Nanobody Mutations Against the Transcriptional Regulator AlpA

The target is a putative DNA-binding transcriptional regulator, AlpA, from Nocardiopsaceae; the sequence shown may be one domain of it.

Target sequence: MNSATVPRVLDSGQEHTVPQPRHMQSLWSVQDAAAFLGLPVKTPYQWRYLETGPPSHRIGRHIRYDPAEVHSWVLQQP

Starting nanobody, the first current lead, numbered sequentially along the chain: QVQLQESGGGLVQPGGSLRLSCAASGDVSSINALGWYRQSPGKQRELVATIIRTGVTNHVYSVKGRFTISRENAKNAWYLQMNSLKPEDTGVYYCHAVLRGYRQSWGQGTQVTVSS

The two are predicted to dock like this:
């Protein structure tokens, strides 16, 4: 499993040189991924059902996208 | 169609700052996200930062805290503020738009060189 190379701990509002960078999110929700792609939210869900589209990850009951993986997928599209 | 033009690159000493600009023209309302990418010598082009139309930003770990992507709504322009520049930041920087329906457009690139 290679998609988890970036730490996933979320924090809010700290300045930092610490290991926990300030990001409210290092991963995207389905909504963020859909907004990035310019598609309805239903499309990424349909892609997951069809086992196609950009890579996604199940974390608990949530589906998350690594922005770098979604980016790489877009670059591979015609 | 969307056309993108980068500007603001140049030669800067380590620790210095630059601000890159990406100006969009054409069907700019179709832009759902903009990203900055860089290609360092001998390496593949890599994502540096992205901003979605919702305002969500992401930066790669190596530039977090030093680079900030932003958008100026009134000008159809996006920026990458680059502070505390290091020699490893040297490369050609491209802006990249993801359009409605995940179509895409690239700028021509602007050279950033960090060297003493």
């Amino acid at each position: 499993m290679n998609s988890a190379t970036v730490p996933r701990v979320l924090d809010s509002g700290q300045e930092h040189t610490v290991p926990q960078p300030r990001h409210m999110q290092s991963l995207w929700s389905v909504q963020d991924a859909a907004a990035f792609l310019g598609l309805p939210v239903k499309t990424p869900y349909q892609w997951r059902y069809l086992e196609t589209g950009p890579p996604s990850h199940r974390i608990g009951r949530h589906i998350r996208y690594d922005p770098a993986e979604v980016h790489s997928w877009v670059l591979q599209q015609p | 169609q969307v056309q993108l033009q980068e500007s603001g690159g140049g030669l800067v000493q380590p620790g210095g700052s630059l601000r890159l600009s990406c100006a969009a023209s054409g069907d700019v309302s179709s832009i759902n996200a903009l990203g900055w990418y860089r290609q360092s010598p001998g390496k593949q082009r890599e994502l540096v930062a992205t901003i979605i139309r919702t305002g969500v930003t992401n930066h790669v770990y190596s530039v977090k805290g030093r680079f900030t992507i932003s958008r100026e709504n009134a000008k159809n322009a996006w920026y990458l503020q680059m502070n505390s520049l290091k020699p490893e930041d040297t490369g050609v920087y491209y802006c990249h738009a993801v359009l409605r329906g995940y179509r895409q457009s690239w700028g021509q690139g602007t050279q950033v060189t960090v060297s003493s």

The structures described here, and every effect on binding, were computed by a structure prediction model; none was measured in a laboratory.

Trial 1. The mutation was valine 98 to isoleucine, in CDR3. It was predicted to be harmful, so the starting design stayed the current lead. Val98 had packed against the target's Phe36, whereas the model could not settle on a placement for Ile98. Isoleucine is just as nonpolar but slightly larger, so a likely reason is that the site had little room to spare.

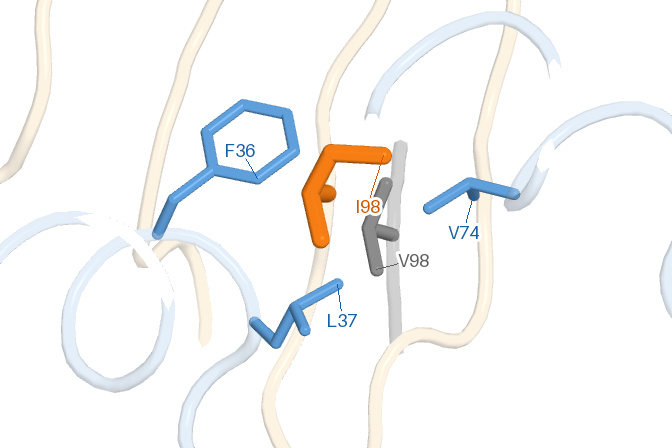
Valine 98 (gray) to isoleucine (orange), with the target's Phe36, Leu37 and Val74 in blue. Only one of the repeated predictions is pictured each time, with dashes for its possible hydrogen bonds; the text counts only contacts that most of the models share.

Trial 2. At the same CDR3 position, valine 98 was changed to arginine. Predicted binding was reduced, and the current lead did not change. The valine's packing on the target's Phe36 was replaced by a side chain with no reliable position. Arginine is long and positively charged, which probably suits a small site beside an aromatic ring poorly.

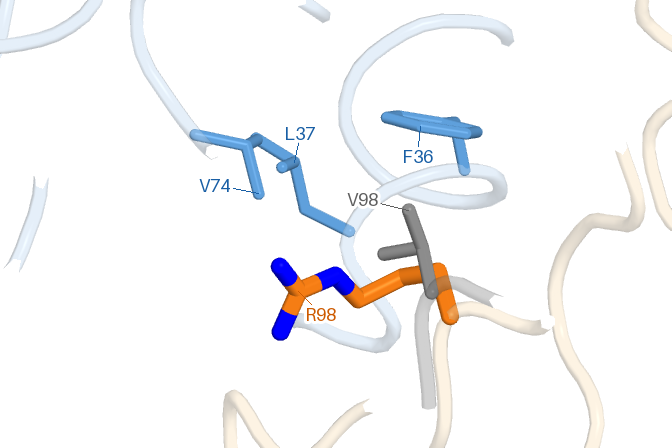
Valine 98 to arginine, shown with the target's Phe36, Leu37 and Val74.

Trial 3. This mutation was asparagine 58 to leucine, in CDR2. Predicted binding was unchanged, and the mutation was not carried forward. Asn58 had made a hydrogen bond to the target's Trp28 and packed on its Pro67. Leu58 kept the packing on Pro67 but, being nonpolar, could not make the hydrogen bond. Perhaps its extra nonpolar surface made up for that loss.

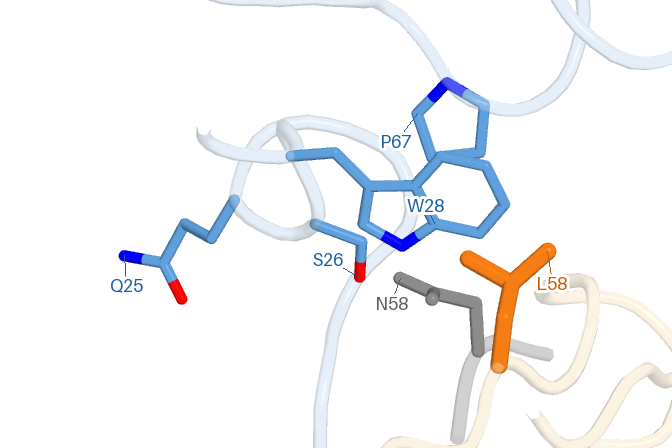
Asparagine 58 to leucine, shown with the target's Gln25, Ser26, Trp28 and Pro67.

Trial 4. In CDR1, asparagine 32 was changed to arginine. The model expected this to be harmful, and the lead was kept as it was. Asn32 had packed on the target's Gly38; Arg32 had no dependable placement. Arginine is much longer than asparagine and carries a charge, so it may simply have been too large for the space the asparagine had filled.

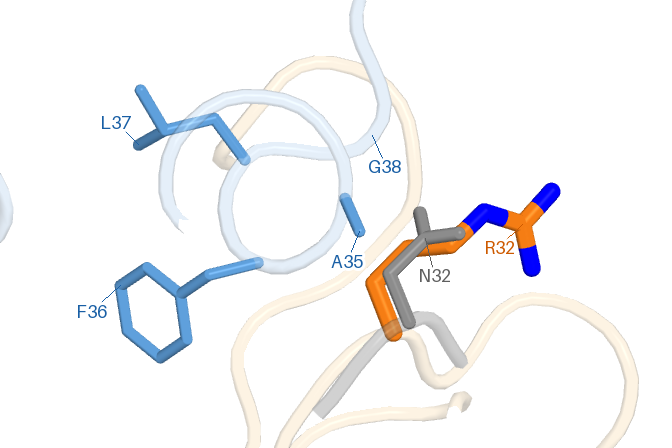
Asparagine 32 to arginine, shown with the target's Ala35, Phe36, Leu37 and Gly38.

Trial 5. Tyrosine 102 to asparagine was the next mutation, in CDR3. Predicted binding was reduced, and the lead stayed in place. Tyr102 had reached across the target's Leu37, Leu39, Trp47, Trp73 and Gln77, and its backbone had hydrogen-bonded to the backbone of Leu37. No confident position was found for Asn102. A small, polar side chain probably offers little to a surface made largely of leucines and tryptophans.

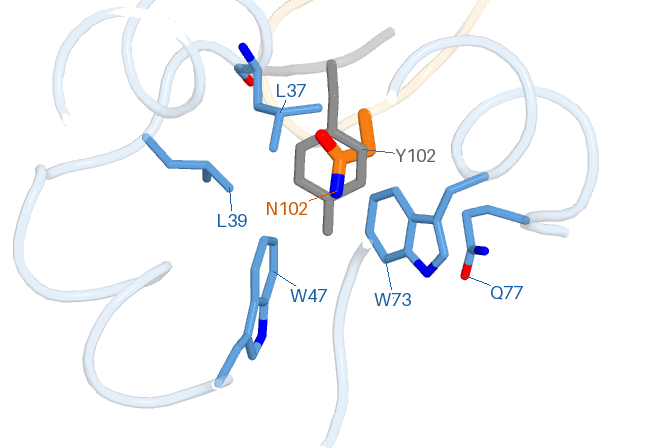
Tyrosine 102 to asparagine, shown with the target's Leu37, Leu39, Trp47, Trp73 and Gln77.

Trial 6. Here tyrosine 102 was changed to isoleucine. This was predicted to be helpful, and the mutated design became the current lead. Ile102 kept the packing on the target's Trp47, Trp73 and Gln77 but gave up Leu37 and Leu39. The backbone hydrogen bonds from residue 102 to Leu37 and from Gly101 to Gly38 were lost, while His59 gained one to Gln25. The list of contacts does not account for the gain by itself; a compact, wholly nonpolar side chain may suit the two tryptophans.

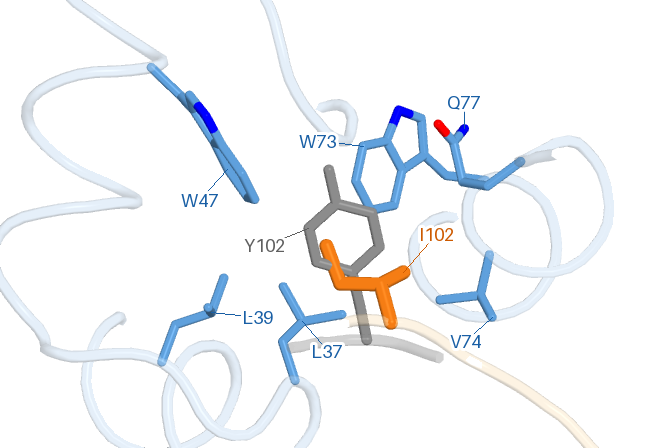
Tyrosine 102 to isoleucine, shown with the target's Leu37, Leu39, Trp47, Trp73, Val74 and Gln77.

Trial 7. Two mutations were made together: threonine 50 to alanine, in CDR2, and isoleucine 102 to leucine, in CDR3. The pair was predicted to be harmful and was dropped. Thr50 had hydrogen-bonded to and packed on the target's His71, and Ile102 had packed on Trp47, Trp73 and Gln77. Neither new residue was placed with confidence. Alanine cannot make a side-chain hydrogen bond, which may have contributed, but the trial cannot divide the harm between the two changes.

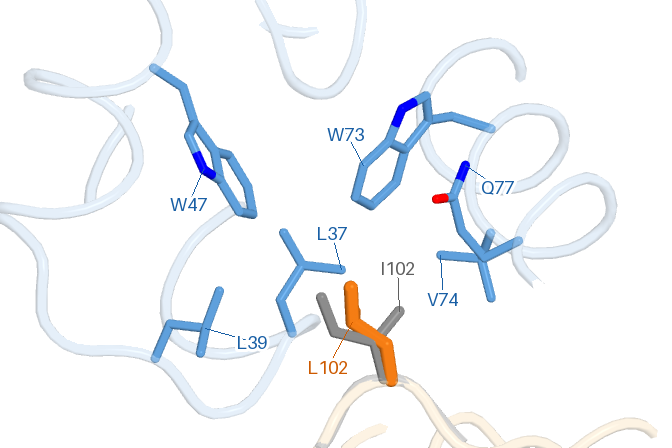
Isoleucine 102 to leucine, laid onto the earlier design's pose, with the target's Leu37, Leu39, Trp47, Trp73, Val74 and Gln77.

Trial 8. Valine 56 to asparagine was tried in CDR2. Predicted binding was reduced, leaving the lead as before. Val56 had only grazed the target's Trp28 and Asp32, and Asn56 touched Asp32 just as lightly. Nearby, Ile52 lost its packing on Asp32 and Asn58 its hydrogen bond to Trp28. Swapping a nonpolar side chain for a polar one may have unsettled this edge of the interface, since the direct contacts changed little.

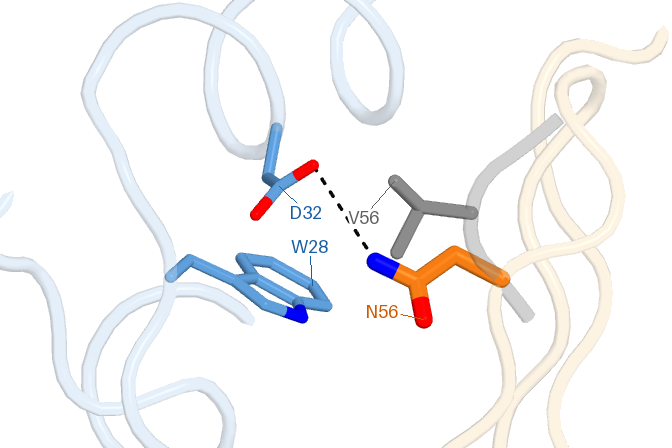
Valine 56 to asparagine, shown with the target's Trp28 and Asp32.

Trial 9. The mutation was leucine 34 to isoleucine, in CDR1. Predicted binding was improved, and this design became the current lead. Neither Leu34 nor Ile34 had a steady contact with the target, so any effect had to be indirect. The one recorded gain was packing by the binder's Asn58 on the target's Trp28. That is too little to explain the improvement.

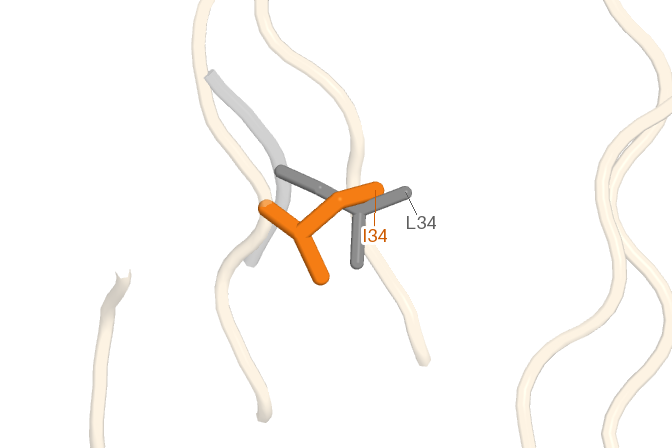
Leucine 34 to isoleucine; no target residue is close enough to be drawn.

Trial 10. Asparagine 32 was changed to tyrosine. This was predicted to be harmful, and the lead was retained. In this lead, the side chain of Asn32 hydrogen-bonded to the backbone of the target's Leu37; Tyr32 packed on Gly38 instead. Elsewhere, Leu47 lost its packing on Met24, Asn58 its hydrogen bond to Ser26, and His59 its backbone hydrogen bond to Gln25. The bulk of the aromatic ring may have disturbed the fit.

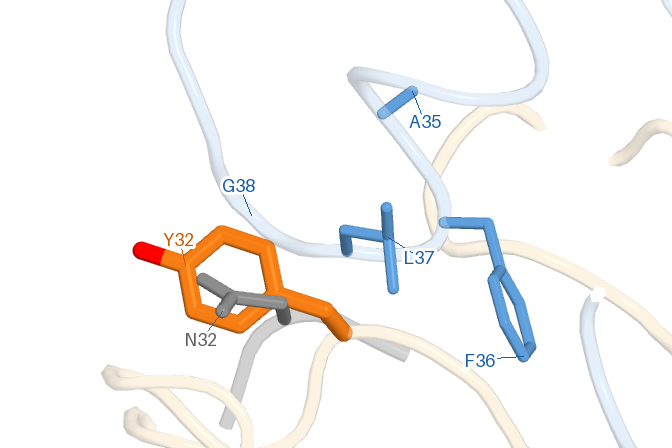
Asparagine 32 to tyrosine, shown with the target's Ala35, Phe36, Leu37 and Gly38.

Trial 11. Asparagine 32 to leucine followed. Predicted binding was greatly reduced, and the lead stood. The hydrogen bond from Asn32 to the backbone of the target's Leu37 disappeared, and Leu32 had no settled position. Leucine is close to asparagine in size but nonpolar, so the lost polar contact is a plausible cause.

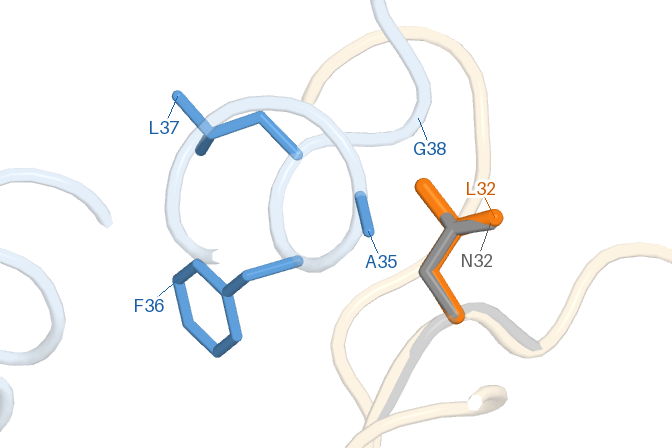
Asparagine 32 to leucine, laid onto the earlier design's pose, with the target's Ala35, Phe36, Leu37 and Gly38.

Trial 12. In CDR3, histidine 96 was changed to lysine. The model judged it very harmful, and it was not kept. His96 had packed on the target's Leu75, while Lys96 could not be placed reliably. Lysine has a long, charged side chain in place of a flat aromatic ring, and is likely to be a poor partner for a nonpolar leucine.

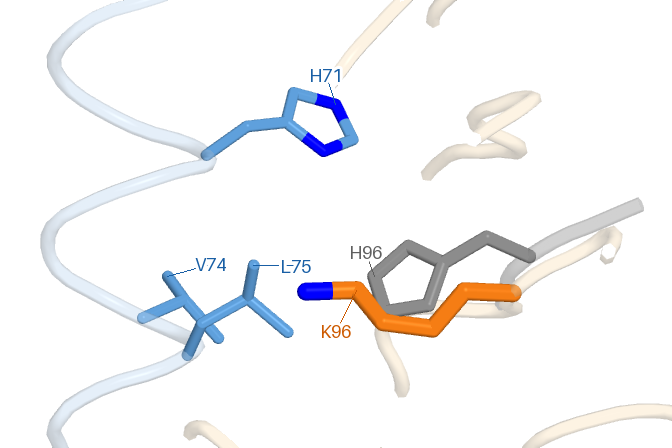
Histidine 96 to lysine, shown with the target's His71, Val74 and Leu75.

Trial 13. Two CDR2 mutations were combined: isoleucine 52 to valine and histidine 59 to methionine. Together they were predicted to be severely harmful, and the lead did not move. Ile52 had packed on the target's Trp28, Asp32 and Phe36, and the backbone of His59 had hydrogen-bonded to that of Gln25. Neither replacement had a confident placement. Valine is smaller than isoleucine and may have filled the site less well, but the share of each mutation is unknown.

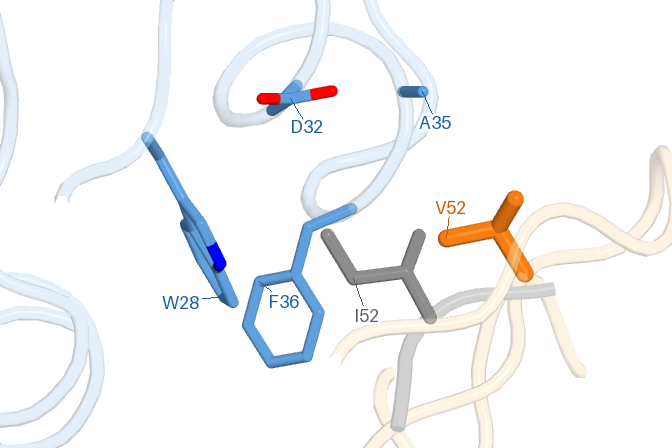
Isoleucine 52 to valine, shown with the target's Trp28, Asp32, Ala35 and Phe36.

Trial 14. Valine 98 to alanine was tested next. It sharply reduced predicted binding, and the lead was unaltered. Val98 packed on the target's Phe36, a contact for which Ala98 gave no dependable substitute. Alanine is nonpolar but smaller, so it probably left part of the space beside the phenylalanine empty.

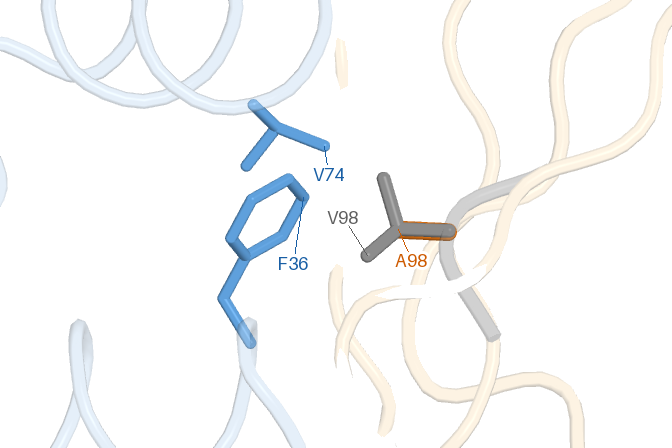
Valine 98 to alanine, shown with the target's Phe36 and Val74.

Trial 15. Valine 98 to isoleucine was tried again, now on the improved lead. It was predicted to be strongly harmful, a larger penalty than on the starting design, and was set aside. Once more the valine's packing on the target's Phe36 gave way to an unsettled side chain. The slightly greater size of isoleucine remains the likeliest explanation.

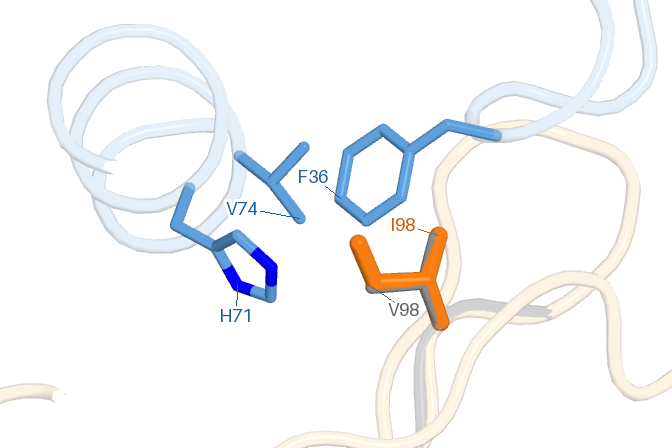
Valine 98 to isoleucine, laid onto the earlier design's pose, with the target's Phe36, His71 and Val74.

Trial 16. This trial joined asparagine 58 to alanine, in CDR2, with leucine 99 to isoleucine, in CDR3. The pair was predicted to be helpful and became the current lead. Ala58 kept the packing on the target's Trp28 and Pro67 but lost the hydrogen bonds to Ser26 and Trp28. Residue 99 had no steady target contact before or after. Thr50 gained packing on Trp28, and Val56 on Asp32. A smaller residue 58 may have let its neighbors settle closer, though the two mutations were never separated.

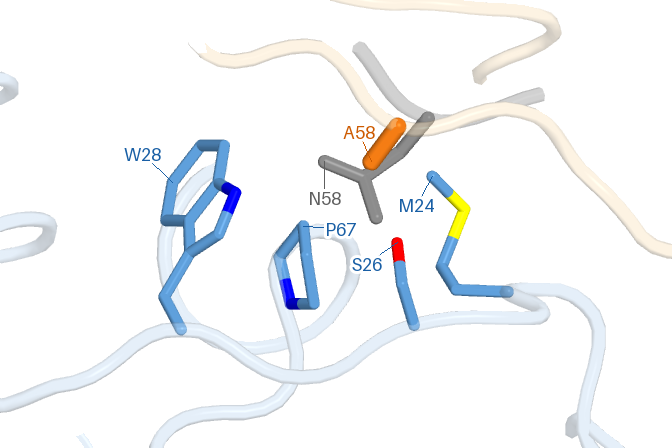
Asparagine 58 to alanine, shown with the target's Met24, Ser26, Trp28 and Pro67.

Trial 17. Isoleucine 52 to serine and valine 56 to threonine were made together in CDR2. Predicted binding fell greatly, and the lead held. Ile52 had packed on the target's Trp28, Asp32, Ala35 and Phe36, and Val56 on Asp32; neither new side chain was confidently placed. Both changes put a polar group where a nonpolar side chain had been, which probably weakened the packing. Their separate effects cannot be told apart.

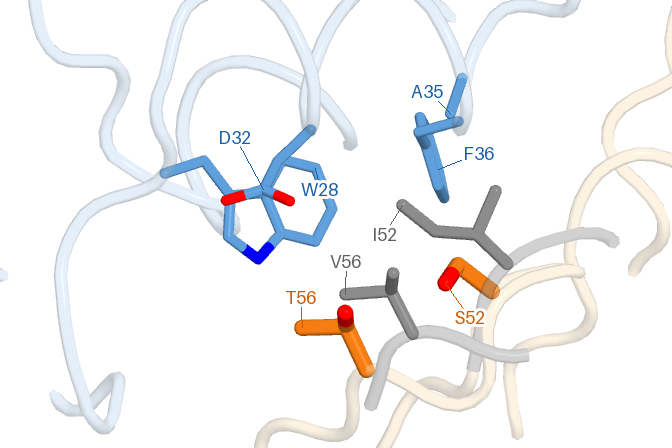
Isoleucine 52 to serine and valine 56 to threonine, shown with the target's Trp28, Asp32, Ala35 and Phe36.

Trial 18. Isoleucine 102 was changed to methionine. This was predicted to be harmful, and the isoleucine was kept. Ile102 packed on the target's Trp73 and Gln77, while Met102 packed on Trp47 and Trp73. One contact was thus traded for another, which does not clearly explain the result. Methionine's longer, more flexible side chain may be held less firmly.

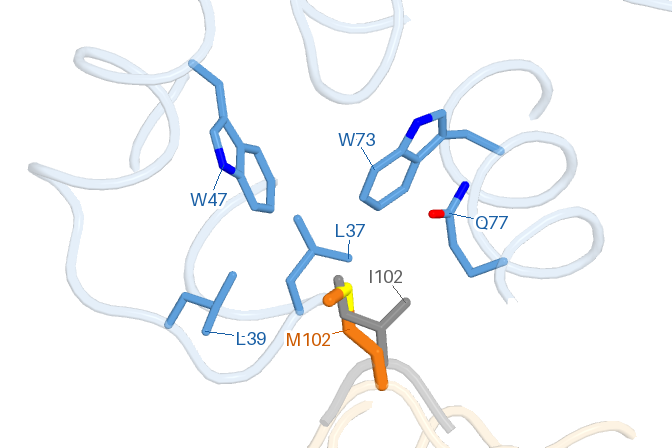
Isoleucine 102 to methionine, shown with the target's Leu37, Leu39, Trp47, Trp73 and Gln77.

Trial 19. Asparagine 32 to leucine, in CDR1, was paired with glutamine 104 to tyrosine, in CDR3. The pair was predicted to be harmless, with no gain, and was not carried forward. The side-chain hydrogen bonds from Asn32 and Gln104 to the backbones of the target's Leu37 and Val74 were lost. In exchange, Leu32 packed on Phe36 and Leu37, Tyr104 on Val74 and Leu75, and Tyr61 on Met24. The new nonpolar contacts may have offset the lost polar ones. Whether Tyr104 or the changed lead made Leu32 tolerable here is unresolved.

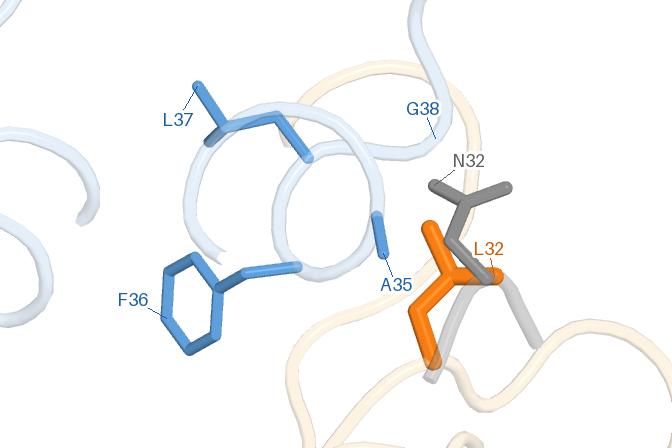
Asparagine 32 to leucine, shown with the target's Ala35, Phe36, Leu37 and Gly38.

The best design overall was therefore the lead from Trial 16, which carries isoleucine 102, isoleucine 34, alanine 58 and isoleucine 99. Its predicted binding was far better than that of the starting design.

Final design: QVQLQESGGGLVQPGGSLRLSCAASGDVSSINAIGWYRQSPGKQRELVATIIRTGVTAHVYSVKGRFTISRENAKNAWYLQMNSLKPEDTGVYYCHAVIRGIRQSWGQGTQVTVSS

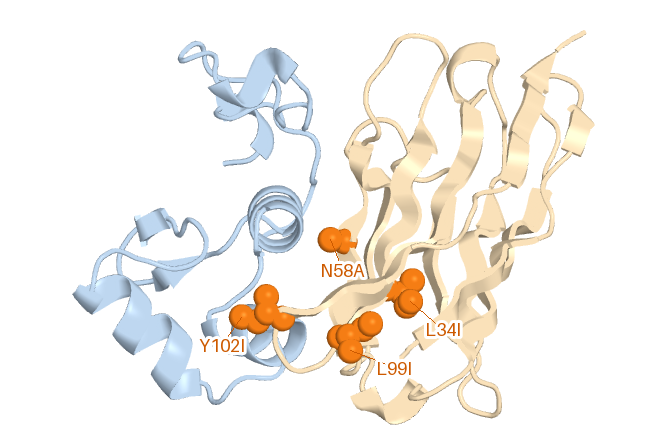
The whole final complex, with the target in pale blue, the binder in pale orange, and the side chains that differ from the start as orange spheres.

What this target wants from a binder, as far as the predictions show, is a closely fitted nonpolar core with a few polar contacts around it. Position 98 was the most exacting: valine was favored beside the target's Phe36, while alanine, isoleucine and arginine all did worse. At position 102, facing Trp47, Trp73 and Gln77, the predictions favored isoleucine over tyrosine and methionine. Asparagine did worse than tyrosine there, and leucine was tried only alongside another change.

Position 52 appears to need a full-sized nonpolar side chain against Trp28, Ala35 and Phe36, although both of its replacements were tested in pairs. Position 56 favored valine over asparagine. Position 58 tolerated nonpolar residues: leucine was neutral, and alanine was part of a helpful pair. At position 96, histidine was favored over lysine beside Leu75.

At position 32, asparagine, which can hydrogen-bond to the backbone of Leu37, was the safest choice. Arginine, tyrosine and leucine alone were all unfavorable, and leucine was neutral only when paired with tyrosine 104. Threonine 50, which contacts His71, is worth keeping, though its loss was never tested alone.

The predictions advise against long charged side chains at positions 32, 96 and 98, and against small polar ones at position 102. They also suggest that residues without target contact can matter, as position 34 did, for reasons the contacts do not reveal.